The target is a bacterial VapC family toxin from a type II toxin-antitoxin system, and the binder is a nanobody.

Target sequence: MIGLDTNVLVRYLVQDDPKQSQLASQLMSGFTSADPGYLSLIVLVETIWVLRRSYKLDPRDISRAILKLSSAEEILVESPEMVRRAARESAGGADFADALIVLSGRDSGCEYTATFDQRAAELDGMELLR

Starting nanobody: QVQLVESGGALVQPGGSLRLSCAASGFILYYFYVRWYRQAPGKEREWVAGMNNRFDLTSYEDSVKGRFTISRDDARNTVYLQMNSLKPEDTAVYYCNVFTPRDYWGQGTQVTVSS

Here is the predicted structure of the unmutated complex.
């Protein structure tokens, strides 16, 4: 089982580098359900940030791509149900990393997650610290 | 036989628009990654836009963002590059590239932006 770093996943998804995107696509084509590629939560968070900030992609398109990644038989994501839920929240306007933070905190028994970010505090389960 | 044919290149004035087509035969274009490249005289071929159909993602080189749009027509097995607000710097031969286990290239279509 081979893990994917952020830059490999970005090259695969975006197809913007003649050589690296081809290499990334060749690697991805070799994965199977018996021997999948692995995506950690850290790689997913960083990938989404890169796609939003560097490539200016629409959050709804990014969310759809993450849902398809998490459902692909040849790809194993860390905490796949948490990832899918965070992606749906992000399609609704929430920040993906914030959604994961809340969901991870709830899974560990947190009553809420404290934040200084007013936009993040709009997410159910985050509370603005005053 | 796998074949890619670009069309739609023309001479246009600055600020004008063109739509390039890349028609595929010998395979179903939907299943593969499609890229547009361009090559100006005396320069290396450079990436312009890419489409990842599996994840419904499109991406663009910085100088064409907001002006160029890649799209597809699955019924016609064709990918398009809509080019708006064209500039003299966009003058080049435009190539369609499809990656399968092998690279396939079209023969190119000439775009000239000149007053």
């Amino acid at each position: 089982m081979i893990g994917l770093d952020t830059n490999v996943l970005v090259r695969y998804l975006v197809q913007d580098d003649p050589k690296q995107s081809q290499l990334a696509s060749q690697l991805m084509s070799g994965f199977t359900s018996a021997d999948p590629g692995y995506l950690s939560l850290i790689v997913l968070v960083e990938t989404i940030w890169v796609l939003r900030r560097s490539y200016k992609l629409d959050p709804r398109d990014i969310s759809r791509a993450i849902l398809k990644l998490s459902s692909a038989e040849e790809i194993l994501v860390e905490s796949p149900e948490m990832v899918r839920r965070a992606a749906r929240e992000s399609a609704g306007g929430a920040d993906f990393a914030d959604a994961l933070i809340v969901l991870s905190g709830r899974d560990s028994g947190c009553e809420y997650t404290a934040t200084f970010d007013q936009r993040a505090a709009e997410l159910d389960g985050m509370e603005l610290l005053r | 036989q796998v074949q890619l044919v670009e069309s739609g290149g023309a001479l246009v004035q600055p600020g004008g628009s063109l739509r390039l087509s890349c028609a595929a035969s010998g395979f179903i274009l939907y299943y593969f990654y499609v890229r547009w490249y361009r090559q100006a005289p005396g320069k290396e071929r450079e990436w312009v836009a890419g489409m990842n159909n599996r994840f419904d993602l499109t991406s663009y080189e910085d100088s064409v963002k907001g002006r160029f749009t890649i799209s597809r027509d699955d019924a016609r097995n064709t990918v398009y590059l809509q080019m708006n607000s064209l500039k003299p710097e966009d003058t080049a031969v435009y190539y369609c590239n499809v990656f399968t286990p092998r690279d396939y290239w079209g023969q190119g279509t000439q775009v000239t932006v000149s007053s």

The site is largely helical, taking in target residues Y12 to D16, P18 to S29 and L51 to E74. Numbering runs sequentially along each chain, with no antibody scheme. All structures and binding outcomes here are computational estimates, and none has been measured. Each trial modifies the parent, meaning the best design up to that point.

Problem: In trial 1, what does D56G do in the nanobody's CDR2?

Solution: Predicted binding is weaker, so the starting design remains the parent. Glycine removes a negative charge and loosens the backbone, but neither design docks reliably, leaving the comparison uncertain and unexplained.

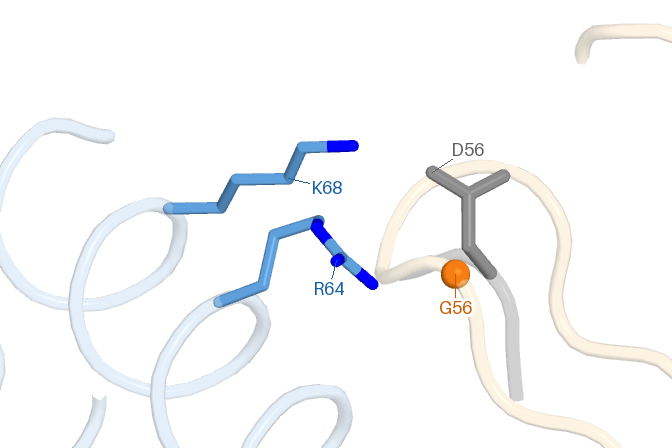
D56G near target R64 and K68, with the old side chain gray, the new one orange and target residues blue. Here and below, any dashes link polar atoms that lie close in one sampled model; the text counts only contacts that most of the models share.

Problem: Trial 2 pairs Y33F with R35E in CDR1. How does the design fare?

Solution: The pair is predicted to weaken binding and is dropped. One replacement removes a hydroxyl and the other reverses a charge. With placement still uncertain, no contact can account for the result.

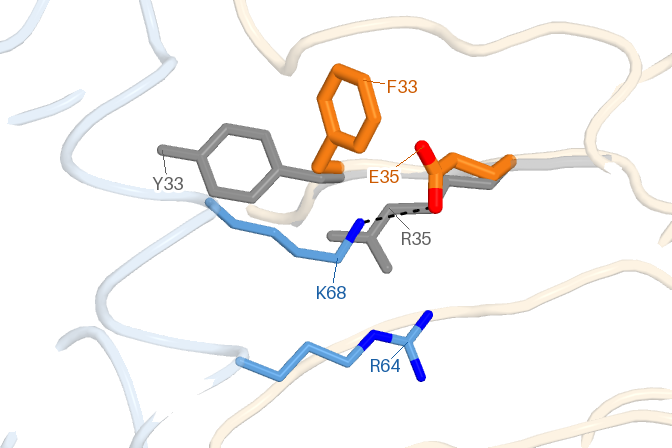
Y33F and R35E with target R64 and K68, the old binder laid onto the new pose.

Problem: What happens when trial 3 makes the CDR1 replacement Y33N?

Solution: Predicted binding is far stronger, and this becomes the parent. The nanobody now settles into a credible position, with N33 against target Q15. A small amide may suit this polar spot better than a bulky ring.

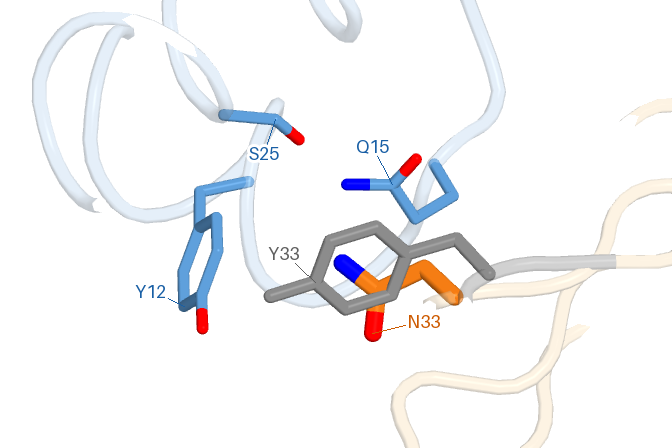
Y33N with target Y12, Q15 and S25.

Problem: Trial 4 puts L57I and T58D into CDR2. What follows?

Solution: The modelled interaction gets weaker, and the parent stays. Binder L57 lies against target L13, D61 and A65, whereas isoleucine keeps L13 and A65 but loses D61. Binder position 58 only grazes target L57 with either side chain. The altered branching or the added charge could be responsible.

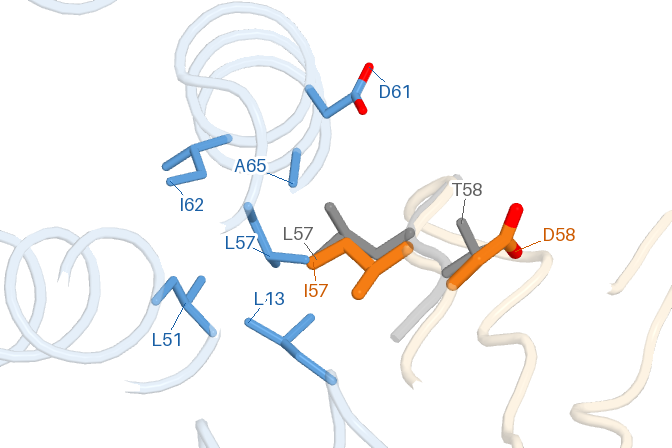
L57I and T58D with target L13, L51, L57, D61, I62 and A65.

Problem: How does trial 5 turn out, with R54L and F55T in CDR2 and P101T in CDR3?

Solution: Together they are predicted to stabilize the complex, and all are carried forward. Position 54 trades a salt bridge to target E74 for nonpolar contact with Y12 and A72. At 55, phenylalanine touches target Y12, L13, K68 and L69, while the smaller threonine touches L13, A65 and L69. Position 101 has no lasting contact either way, and binder N33 gains a hydrogen bond to target S25. A closer fit may outweigh the lost charge pair, though no replacement can be credited alone.

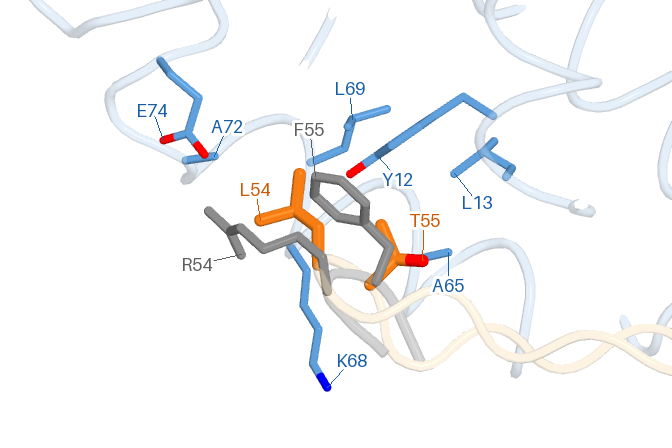
F55T and R54L with target Y12, L13, A65, K68, L69, A72 and E74.

Problem: Trial 6 spans the three loops with R35K, N52L and F99N. What is the effect?

Solution: Predicted binding is much weaker, and the set is discarded. In the parent, R35 hydrogen-bonds to target Q15, N52 bonds to the backbone of target Y12 while nestling against Y12 and L13, and F99 rests on target Q22 and Q26. The variant has no dependable placement, and disturbing any of these contacts might be the cause.

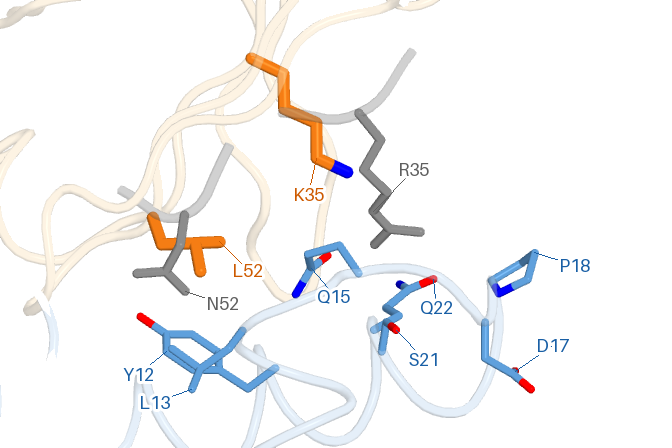
N52L and R35K with target Y12, L13, Q15, D17, P18, S21 and Q22.

Problem: What comes of F32Y in CDR1 and T100N in CDR3, in trial 7?

Solution: The modelled interaction gets stronger, and both join the parent. Position 32 stays out of regular contact, while N100 brushes target S25, Q26 and S29, where threonine had no consistent partner. Binder F99 adds target S25, and binder L57 loses target L13. CDR3 may sit better along this polar helix, but such small shifts explain little.

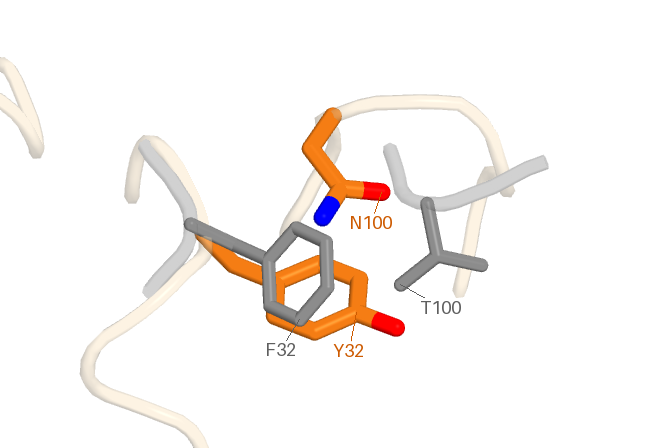
T100N and F32Y, the old binder laid onto the new pose, with no target residue close enough to draw.

Problem: Trial 8 combines N52L in CDR2 with F99Y in CDR3. How does it compare?

Solution: It is predicted to destabilize the complex greatly and is not kept. The parent's N52 bond to the target Y12 backbone and F99 contacts with target Q22, S25 and Q26 give way to an uncertain pose. Tyrosine retains the ring, whereas leucine has no side-chain hydrogen bonding, making N52L the likelier cause, though it is not isolated.

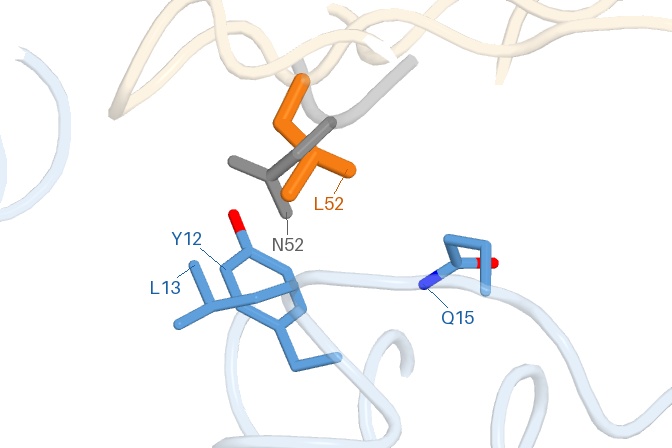
N52L with target Y12, L13 and Q15.

Problem: What do I28T in CDR1, L57Y in CDR2 and F99G in CDR3 do in trial 9?

Solution: They are predicted to weaken binding sharply, so the parent stands. Binder I28 has no persistent contact to lose, but binder L57 fits against target L57, D61 and A65, and F99 covers target Q22, S25 and Q26. The variant no longer docks convincingly. Tyrosine may crowd the first patch, and glycine may leave the second bare.

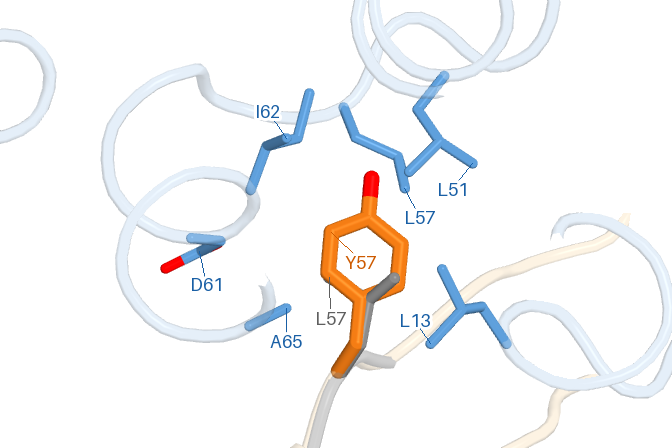
L57Y with target L13, L51, L57, D61, I62 and A65, the variant laid onto the earlier design's pose.

Problem: In trial 10, CDR2 receives L54F and T55I. What results?

Solution: Predicted binding is far weaker, and neither is retained. L54 sits against target Y12 and A72, but phenylalanine only skims these and K68. Isoleucine keeps threonine's contacts with target L13, A65, K68 and L69.

Elsewhere, binder N33 and R35 lose their hydrogen bonds to target S25 and Q15, respectively, and binder N52 no longer lies against target Y12. New contacts from binder R35, Y37 and L57 to target Q15, P18 and L13, respectively, do not compensate. The added bulk may shift the nanobody off its polar contacts.

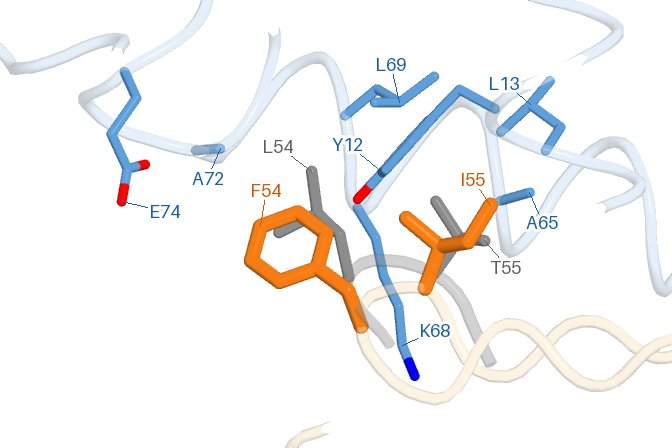
T55I and L54F with target Y12, L13, A65, K68, L69, A72 and E74.

Problem: Trial 11 makes T55V and D56G in CDR2. How does the complex respond?

Solution: The modelled interaction gets weaker, leaving the parent in place. Valine touches the same target residues as threonine, but glycine gives up the salt bridge from binder D56 to target K68. Binder R35 still touches target Q15 without its hydrogen bond, and binder L57 loses target A65. The missing charge pair plausibly matters, but its share cannot be separated from valine's.

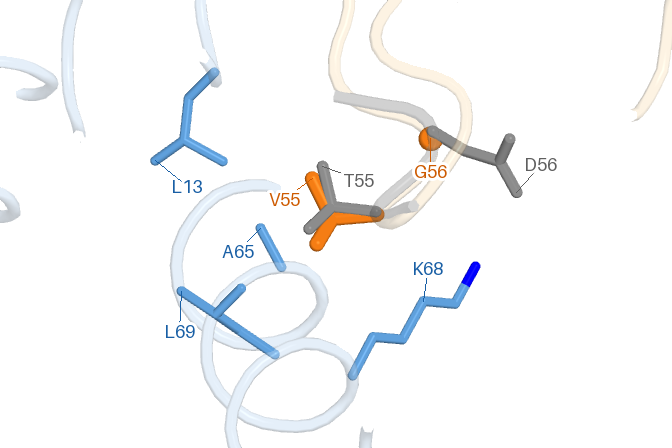
T55V and D56G with target L13, A65, K68 and L69.

Problem: What does the CDR2 replacement N53E do in trial 12?

Solution: It is predicted to strengthen binding and enters the parent. Both side chains hydrogen-bond to target Y12, and binder N33 now also bonds to target Q15. The longer, charged glutamate may be a better acceptor for the tyrosine hydroxyl, or may seat the neighboring loop more favorably.

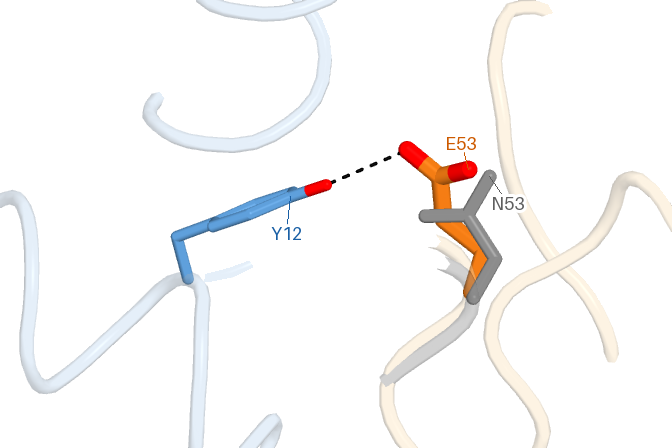
N53E with target Y12.

Problem: Trial 13 makes T55V alone in CDR2. What is the outcome?

Solution: Predicted binding is weaker, so threonine stays. Valine keeps target A65, K68 and L69 but loses L13. The side chains are nearly the same size, which suggests that threonine's hydroxyl helps, although it shows no hydrogen bond to the target.

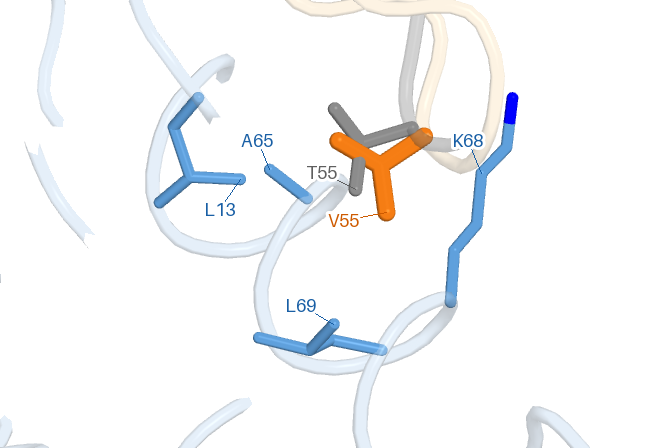
T55V with target L13, A65, K68 and L69.

Problem: How do N33S in CDR1, N52M in CDR2 and T101Y in CDR3 fare in trial 14?

Solution: The modelled interaction gets much weaker, and they are set aside. In the parent, N33 bonds to target Q15 and S25, N52 bonds to the target Y12 backbone, and T101 lightly touches target S29. The variant cannot be placed with confidence. Removing both amides may undo the polar anchoring, but the individual effects are unresolved.

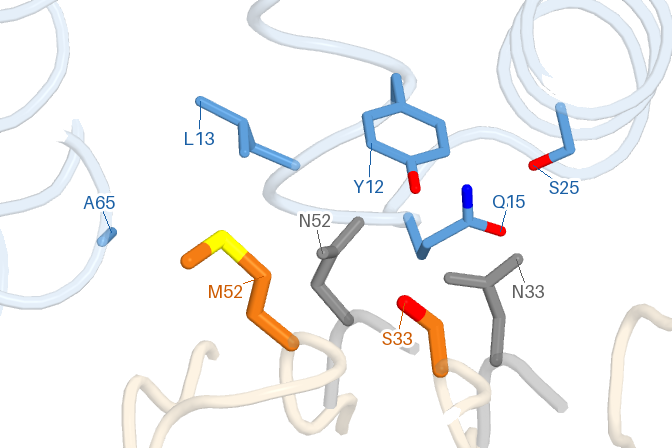
N52M and N33S with target Y12, L13, Q15, S25 and A65.

Problem: What happens with only N52M, in CDR2, in trial 15?

Solution: This is predicted to destabilize the complex severely, and the parent is unchanged. Reliable docking disappears with this replacement alone. Methionine is longer than asparagine and cannot reproduce its bond to the target Y12 backbone, so lost bonding and crowding near target L13 may both contribute.

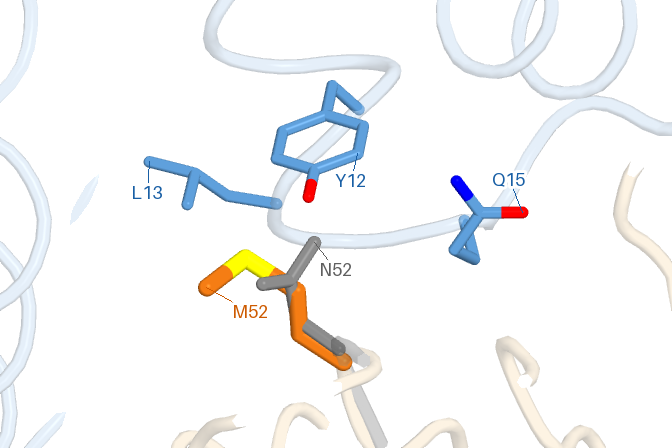
N52M with target Y12, L13 and Q15.

Problem: Trial 16 places N52G in CDR2. What does that bring?

Solution: Predicted binding is again far weaker, and asparagine is kept. The nanobody still docks, but glycine loses the target Y12 contacts and only grazes L13. Binder L57 gains target L13 and binder S59 bonds to the backbone of target V14, without making up the loss. Since both larger and smaller residues fare badly, the amide itself probably matters.

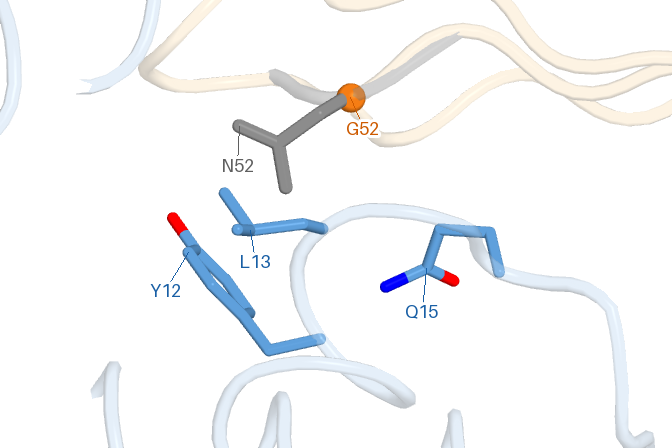
N52G with target Y12, L13 and Q15.

The best design overall comes from trial 12 and carries F32Y, Y33N, N53E, R54L, F55T, T100N and P101T. Its predicted binding is far stronger than the starting design's, and its interface is modelled with confidence.

Final nanobody: QVQLVESGGALVQPGGSLRLSCAASGFILYYYNVRWYRQAPGKEREWVAGMNELTDLTSYEDSVKGRFTISRDDARNTVYLQMNSLKPEDTAVYYCNVFNTRDYWGQGTQVTVSS

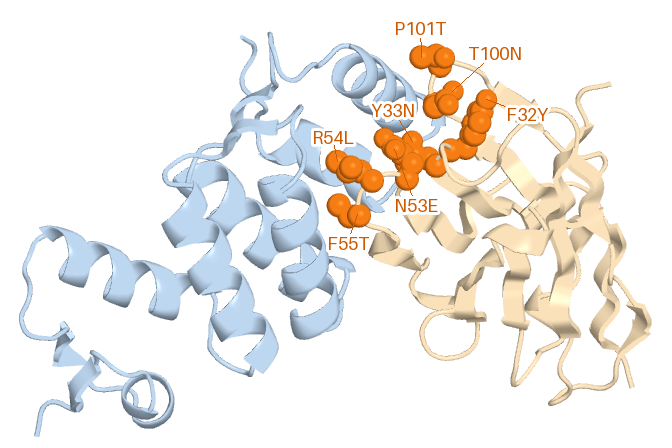
The whole final complex, with the target pale blue, the binder pale orange and side chains that differ from the start as orange spheres.

The predictions favor precise polar partners for this target. The clearest single-replacement evidence supports binder N33 at target Q15 and S25, binder N52 at the target Y12 backbone, and binder E53 bonding to target Y12. Binder R35 adds a hydrogen bond to target Q15.

Around these, the favored CDR2 has modest side chains: L54 against target Y12 and A72, T55 against target L13, A65, K68 and L69, and L57 against target L57, D61 and A65. Acidic binder D56 pairs with target K68, and the ring of binder F99 covers target Q22, S25 and Q26. Untested positions complete the interface, with binder W47 on target V14 to D16, binder S59 on target V14, and binder K65 bonding to the backbone of target Y55 and K56.

The predictions argue against replacing the binder's N52, restoring tyrosine at 33 or putting valine at 55. Less certainly, because these replacements come in combinations, they also disfavor aromatic rings at binder positions 54 and 57 and loss of the side chains at 56 and 99.